Interviewer: The target is a PH domain-like protein from Neocallimastigaceae: MDTAQKHAINLSVLKRYDNSITTIIESSSHVVVYSFEPSLQTWKKKGIEGTMFIFRRTKEPTTGFLVMNRLTPDNLIVYITSNMEIEISGDFVIYKTADDDVNGLWIYEAKDRERVGALLQEYALKI

The starting minibinder is: MPVSPAERRRRYRILPKASFNLLGVELDIKVRNEDGEPMTEQDRRALADARRALRAARRLYRAQ

Backbone model:
Amino acid sequence: MDTAQKHAINLSVLKRYDNSITTIIESSSHVVVYSFEPSLQTWKKKGIEGTMFIFRRTKEPTTGFLVMNRLTPDNLIVYITSNMEIEISGDFVIYKTADDDVNGLWIYEAKDRERVGALLQEYALKI
Amino acid sequence: MPVSPAERRRRYRILPKASFNLLGVELDIKVRNEDGEPMTEQDRRALADARRALRAARRLYRAQ
């Protein structure tokens, strides 16, 4: 299966979750989602791990990311709002939602970490 | 002097970062070990550094 065919299949799968998605900007093949529990001072897996896609869509917010969960049918979809706090910490991208919930993405492929983090930060700072 | 709300939020961000950094180092070593690559001296230094940073972050968090 060549790159163009794989891209088309992935886009069609994403559109089943959000039909307004038009573009896959970037992907990483293995990402594990964590949430921080401040009372225990520890990170816990959210039970979501799989291929991550950074996408563009026609509705506001126009960018986001999805982790296609290998463990259960419950995927993670996060829409990137302006001024969303996104930080890069070693292997991880840390993002904070409006409710001050602290979440993290562990990116298995070292070659993807800097690029994914930078793109997410860029889209959070958009004008 | 009480810690401002902004400084409290900053200190709260430091703790999750240090904890995640340590977890990432541990996961990288574990994955390579499962692929047959033994822990290196660089790995041991990375663990020590990450552990030290987490201890420092915990002290800062508790000072609130």
């Amino acid at each position: 299966m060549d790159t163009a065919q794989k891209h088309a299949i992935n886009l069609s799968v994403l559109k089943r979750y959000d039909n307004s998605i038009t573009t896959i900007i970037e992907s990483s093949s293995h990402v594990v989602v964590y949430s921080f529990e401040p009372s225990l001072q520890t990170w816990k897996k959210k039970g979501i791990e799989g291929t991550m896609f950074i996408f563009r869509r026609t509705k506001e917010p126009t960018t986001g990311f999805l982790v296609m969960n290998r463990l259960t049918p419950d995927n993670l979809i996060v829409y990137i709002t302006s001024n969303m706090e996104i930080e890069i910490s070693g292997d991880f991208v840390i993002y904070k939602t409006a409710d001050d919930d602290v979440n993290g993405l562990w990116i298995y492929e070292a070659k993807d970490r800097e690029r994914v983090g930078a793109l997410l930060q860029e889209y959070a700072l958009k004008i | 002097m009480p810690v401002s709300p902004a400084e409290r939020r900053r200190r709260y961000r430091i703790l999750p970062k240090a904890s995640f950094n340590l977890l990432g180092v541990e996961l990288d070593i574990k994955v390579r070990n499962e692929d047959g690559e033994p822990m290196t001296e660089q790995d041991r230094r990375a663990l020590a550094d990450a552990r030290r940073a987490l201890r420092a972050a915990r002290r800062l968090y508790r000072a609130q």

Designer: Every structure and outcome here is a computed prediction, not a laboratory measurement.

Interviewer: The first step is F20L/L27E/V31E. The binder's F20 nestles among the target's Y34, W43, F92, I94 and G104, while L27 meets target W106 and V31 target Y108. Does the variant outperform the starting design?

Designer: No, it is predicted to underperform, and it has no reliable placement. Shrinking a buried ring while putting charges against aromatic residues probably weakens hydrophobic packing.

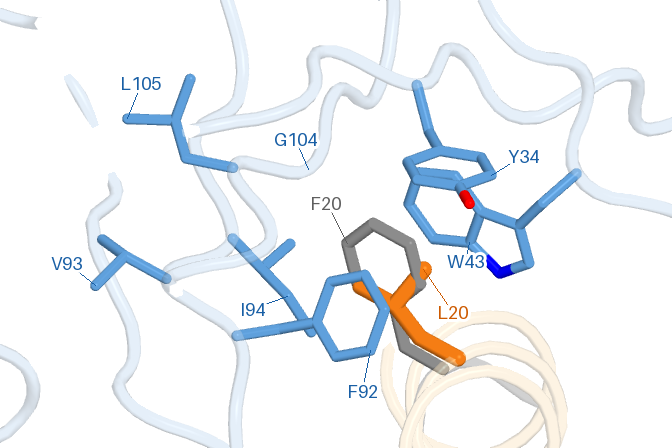
F20L near target Y34, W43, F92 and I94, with the old side chain gray, the new orange and target residues blue. Only one of the repeated predictions is pictured each time, with dashes for its possible hydrogen bonds; only those that persist from model to model count as bonds in the text.

Interviewer: Next is P16N/F20M/V31W. The binder's P16 rests against target F36 and W43, with a backbone hydrogen bond to W43. Is binding gained or reduced?

Designer: Reduced, in the prediction, and the pose is uncertain. Polar asparagine may suit that aromatic patch poorly, though either accompanying substitution could be responsible.

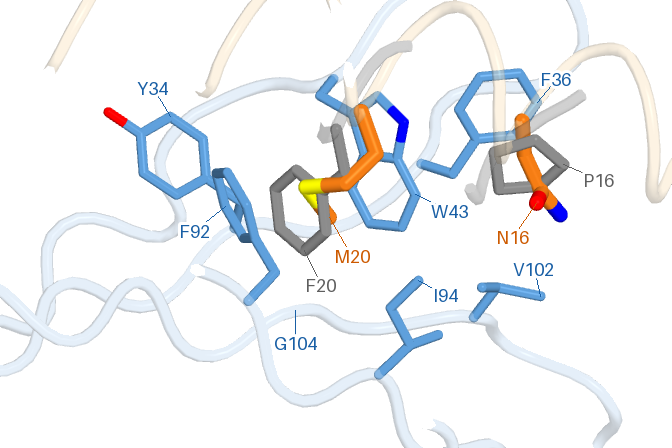
F20M and P16N near target Y34, F36, W43 and I94.

Interviewer: Imagine S19I/G24Y. The binder's S19 grazes target F36, Q41 and W43, and G24 grazes target F92 and W106. How would affinity compare?

Designer: Predicted affinity is lower than the starting design's. No dependable pose emerges, but the larger side chains may crowd the interface.

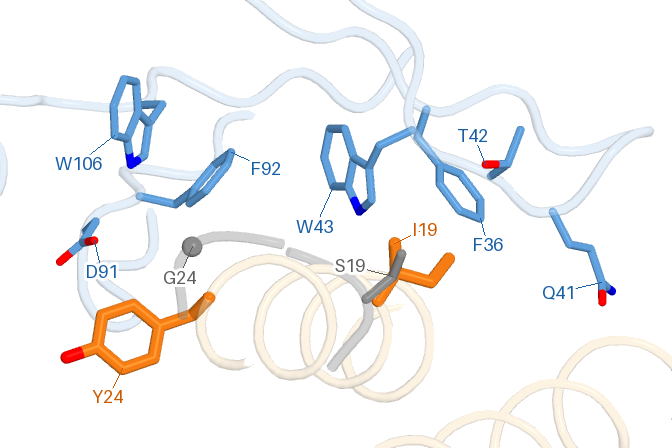
S19I and G24Y near target Q41, W43, F92 and W106.

Interviewer: Take S19M/N21L/D28H. The binder's N21 skims target S89, G90 and F92. Its D28 forms a salt bridge with target R113, close to the similarly charged D91. Will the target be bound less tightly?

Designer: Yes, less tightly, as modelled, with no settled pose. Histidine gives up the negative charge that pairs with R113, which may contribute.

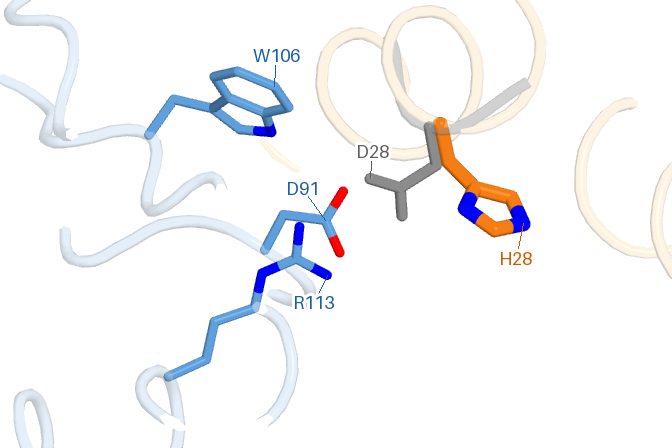
D28H, laid onto the earlier design's pose, near target D91, W106 and R113.

Interviewer: Now Y12H/L15I/F20Y/G24A. The binder's Y12 lies against target F36 and P38, and L15 against target F36 and Q41. Does binding get worse or better?

Designer: Most likely worse, by the prediction, so the starting design remains the current lead. The placement is unreliable, though tyrosine's hydroxyl may be unwelcome in F20's hydrophobic pocket.

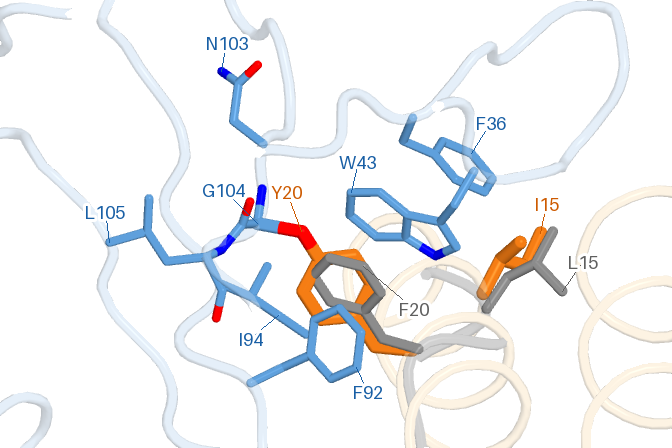
F20Y and L15I near target F36, W43, F92 and I94.

Interviewer: In N21F/A53S, the binder's N21 has only that light contact around target G90, and A53, on the second helix, has no lasting contact. Does this outperform the current lead?

Designer: Yes, by a large predicted margin, and it becomes the current lead. F21 lies against target G90, while S53 stays out of contact. The binder's L23 also gains target W43, L27 gains target Y34, and D28 hydrogen-bonds to target W106. Glycine leaves room for a flat ring, which may seat the whole helix better, although neither substitution is tested alone.

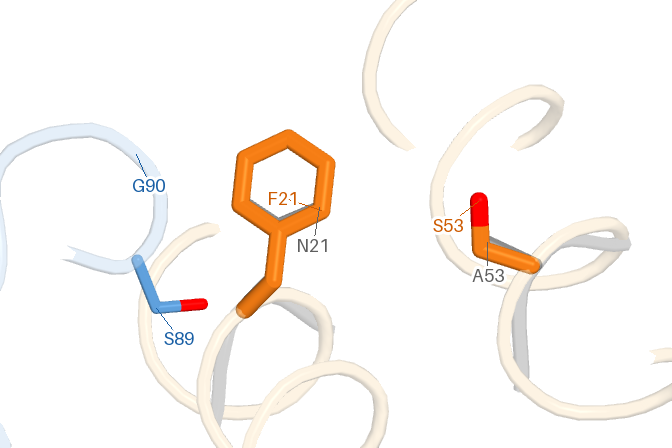
N21F and A53S, with target S89 and G90.

Interviewer: Then P2T/P16I/K30A. The binder's P16 sits against target F36 and W43, while P2 and K30 make no regular contact. Is binding gained or reduced?

Designer: Gained, according to the prediction, so this is now the current lead. I16 keeps both aromatic partners and reaches target I94 and V102, though the backbone hydrogen bond goes. The binder's S19 now hydrogen-bonds to target W43, and F21 reaches target F92. Isoleucine plausibly fills the hydrophobic patch better, and removing proline may steady the helix. T2 and A30 make no steady contact but could help indirectly.

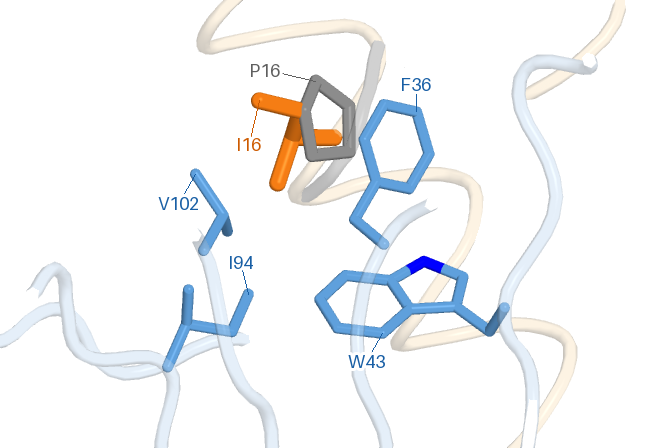
P16I near target F36, W43, I94 and V102.

Interviewer: Imagine I16Q/F20L/F21I/L27F. The binder's I16 and F21 hold those new contacts, F20's pocket also includes target L105, and L27 spans target Y34 and W106. How would affinity compare?

Designer: Predicted affinity is far lower, with no trustworthy pose. Making position 16 polar while removing the rings at 20 and 21 probably undermines the hydrophobic core of the interface.

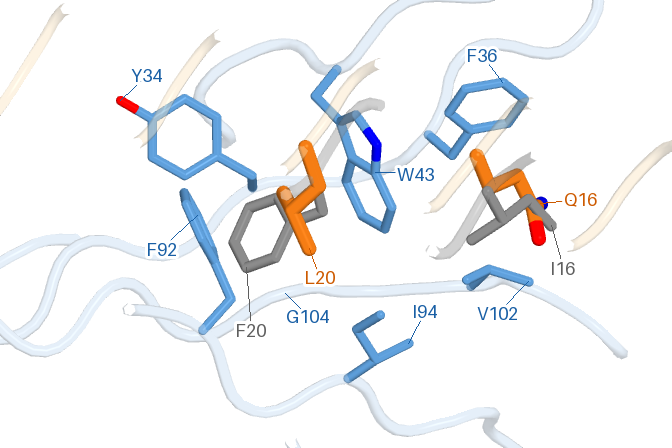
F20L and I16Q near target F36, W43, F92 and I94.

Interviewer: What about L15I/F20Y/L27Y? The binder's L15 now leans only on target Q41, with F20 and L27 placed as before. Will the target be bound less tightly?

Designer: Yes, much less tightly in the prediction, and the placement is doubtful. Both tyrosines bring hydroxyls to hydrophobic contacts, and isoleucine favors a helix less than leucine does. Any of these might matter.

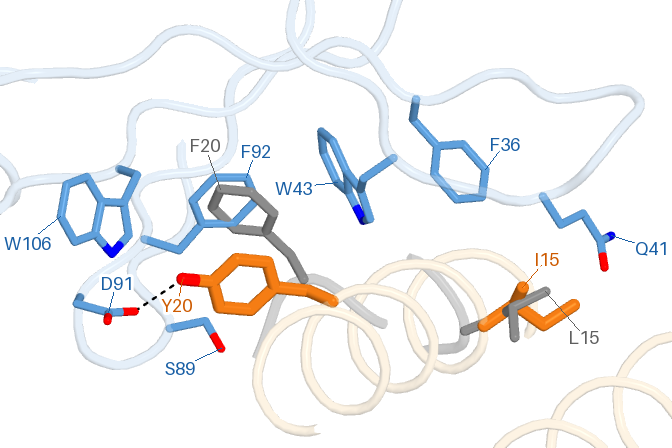
F20Y and L15I near target F36, Q41, W43 and F92.

Interviewer: Consider F21V/G24Y/D28R. The binder's F21 covers target G90 and F92, G24 hardly reaches target F92 and W106, and D28 bonds with target W106 and R113. Worse or better?

Designer: Predicted binding is much worse. V21 retains only F92. Y24 contacts target D91, F92, W106 and R113, hydrogen-bonding to the last, but R28 merely rests against W106, losing the hydrogen bond and salt bridge. Placing a positive charge near R113 may outweigh whatever the tyrosine adds.

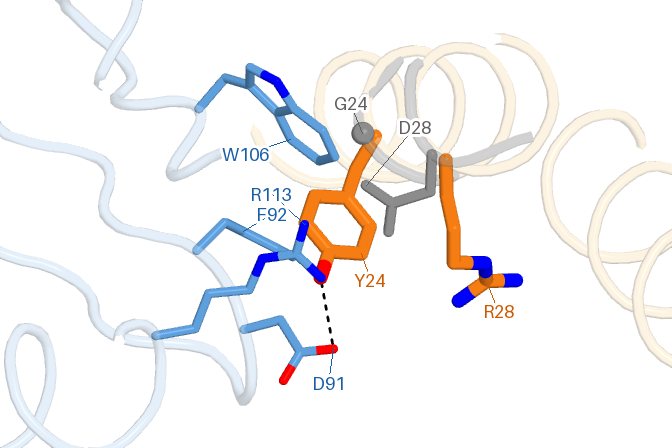
G24Y and D28R near target D91, F92, W106 and R113.

Interviewer: Next, M1S/G24V/D35G/A56E. The binder's G24 still only brushes target F92 and W106, D35 brushes target Y108, and M1 and A56 have no lasting contacts. Does this outperform the current lead?

Designer: Yes, it is predicted to outperform, and it takes over as the current lead. V24 sits against F92 and W106, while S1, G35 and E56 make no steady contact. The binder's F21 loses target G90, and K17 loses target I94 and a backbone hydrogen bond to S89, but lies closer against target E87. Valine may fill a gap without tyrosine's bulk, though the other substitutions could share the credit.

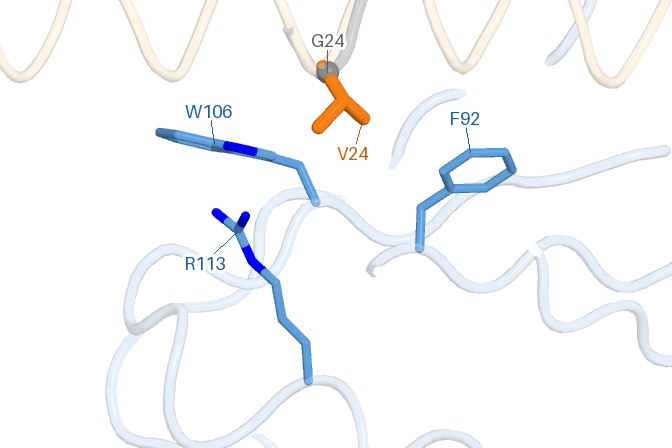
G24V near target F92, W106 and R113.

Interviewer: Now F20M/F21L/Q42A. The binder's F20 fills its pocket, F21 touches target F92, and Q42 has no regular partner. Is binding gained or reduced?

Designer: Greatly reduced, as computed. M20 keeps target W43, F92 and I94 but loses Y34, G104 and L105. L21 only skims target S89, and A42 stays out of contact. The binder's V24 and D28 also lose their links to target W106. Flexible aliphatic chains seem to be poor stand-ins for these rings.

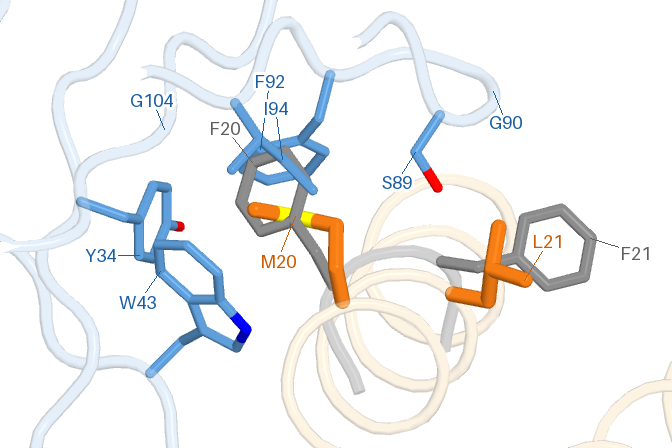
F20M and F21L near target Y34, W43, F92 and I94.

Interviewer: Imagine S19N/F20I/D28N/Y61V. The binder's S19 hydrogen-bonds to target W43, F20 and D28 hold their usual partners, and Y61 grazes target Q41. How would affinity compare?

Designer: The modelled affinity is much lower, and no convincing pose appears. Losing both F20's ring and D28's charge is a plausible cause, but the four effects cannot be separated.

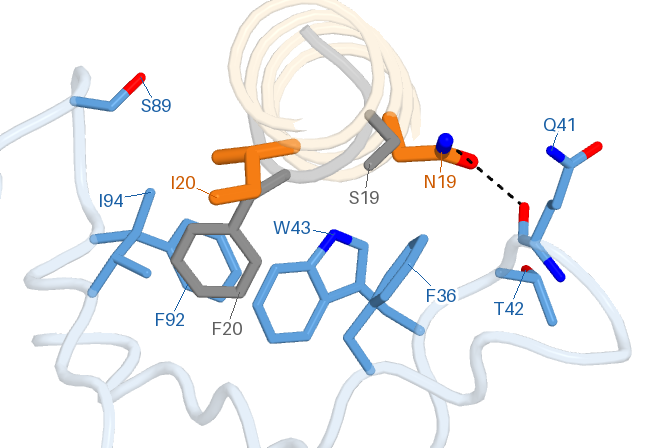
F20I and S19N near target Q41, W43, F92 and I94.

Interviewer: Take K17R/F20A/L23F. The binder's K17 forms a salt bridge with target E87, and L23 lies against target Y34 and W43, beside F20's pocket. Will the target be bound less tightly?

Designer: Yes, far less tightly, the prediction says. R17 preserves the salt bridge and F23 adds target F92, but A20 loses target Y34, G104 and L105. The binder's F21, V24 and L27 also shed contacts. A ring one helical turn away apparently cannot make up for the emptied pocket.

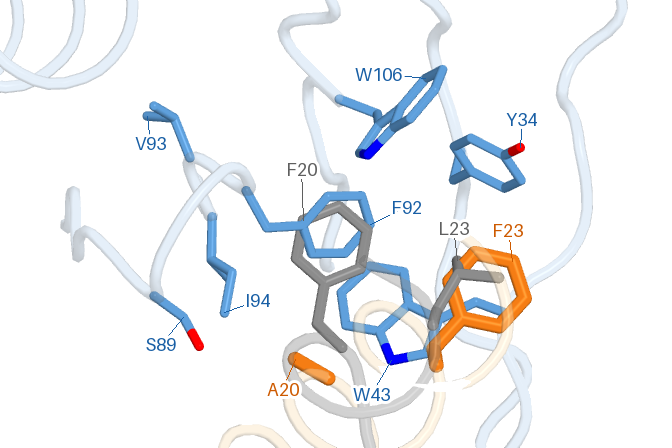
F20A and L23F near target Y34, W43, F92 and I94.

Interviewer: Then I16W/S19F/F20L/R58S. The binder's I16, S19 and F20 all meet target W43, and R58 just reaches target Q41. Worse or better?

Designer: Most likely much worse, by the prediction. The pose is unresolved, but large rings at 16 and 19 could crowd W43, and phenylalanine cannot make serine's hydrogen bond.

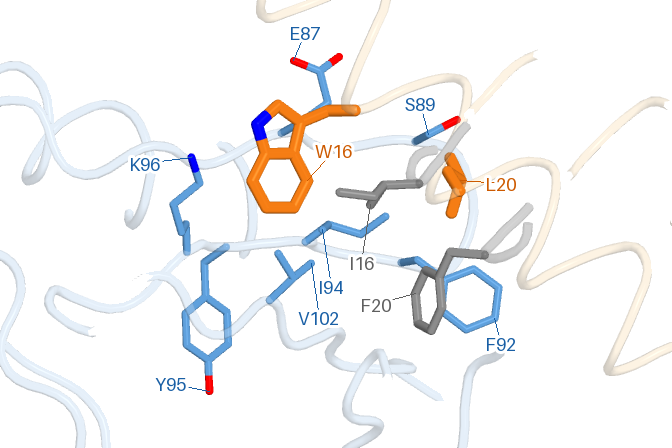
F20L and I16W near target E87, F92, I94 and V102.

Interviewer: Consider Y12F/S19Y/L23Y/L27I. The binder's Y12 touches target F36, S19 and L23 share target W43, and L23 and L27 share target Y34. Does this outperform the current lead?

Designer: No, it is predicted to underperform badly, without a credible placement. F20 is retained, so that ring alone seems insufficient. The tyrosines may be too bulky beside W43.

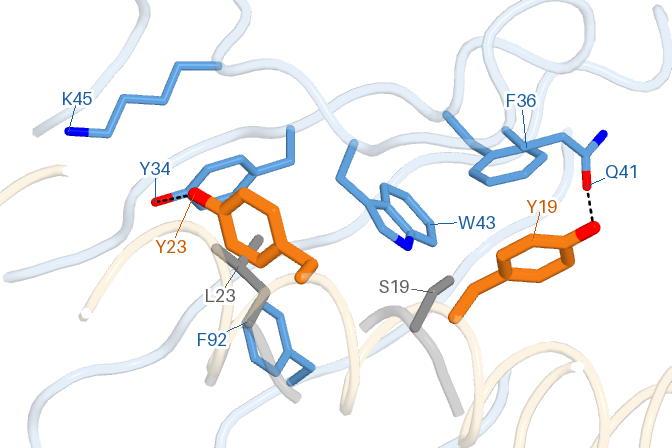
L23Y and S19Y near target Y34, F36, Q41 and W43.

Interviewer: Now R13M/F20L/F21Y/R58E. The binder's R13 forms salt bridges with target E85 and E87, F20 and F21 share target F92, and R58 grazes target Q41. Is binding gained or reduced?

Designer: Sharply reduced, in the prediction. M13 loses both salt bridges, L20 keeps only target W43, F92 and I94, and Y21 has no steady contact. E58 settles against Q41, which probably cannot offset the lost charge pairing and packing.

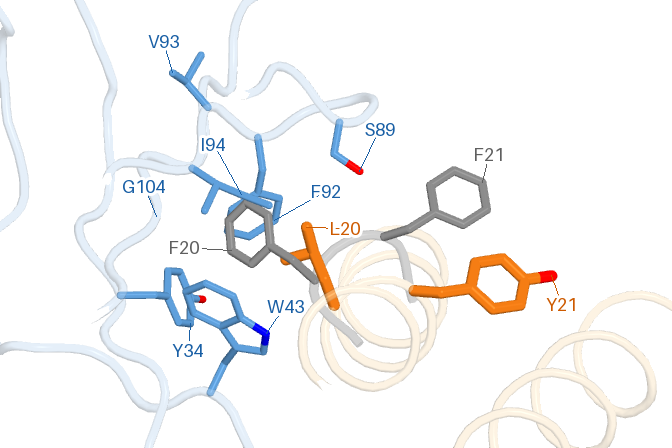
F20L and F21Y near target Y34, W43, F92 and I94.

Interviewer: Which design comes out best?

Designer: The one carrying N21F/A53S, P2T/P16I/K30A and M1S/G24V/D35G/A56E. It has a confidently modelled interface and is predicted to bind far better than the start: STVSPAERRRRYRILIKASFFLLVVELDIAVRNEGGEPMTEQDRRALADARRSLREARRLYRAQ

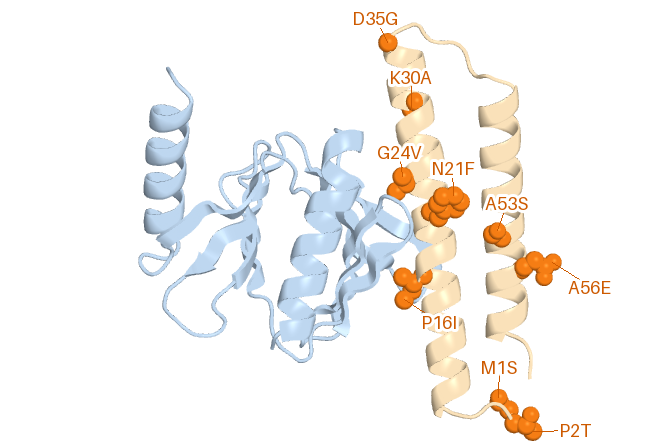
The final complex, with the target pale blue, the binder pale orange and side chains differing from the start as orange spheres.

Interviewer: What does this target want from a binder?

Designer: The predictions favor a helix laying a hydrophobic face across the target's aromatic-rich strands. At its center is the binder's F20, among target Y34, W43, F92, I94, G104 and L105. Every variant replacing it fares worse, though always with other substitutions present.

Around it, they favor isoleucine at binder position 16, reaching target I94 and V102, phenylalanine at 21 against target F92, and a compact valine at 24 between target F92 and W106. The binder's L23, L27 and V31 extend that face across target Y34, W106 and Y108, while Y12 covers target F36 and a small serine at 19 hydrogen-bonds to target W43.

At the edges, they favor complementary charges: the binder's R13 and K17 toward target E85 and E87, and its D28 toward target R113. With the caution that substitutions come in groups, the predictions argue against replacing the ring at 20, bulky residues at 19, tyrosine at 24, polar side chains at 16 or 27, and giving up the salt bridges.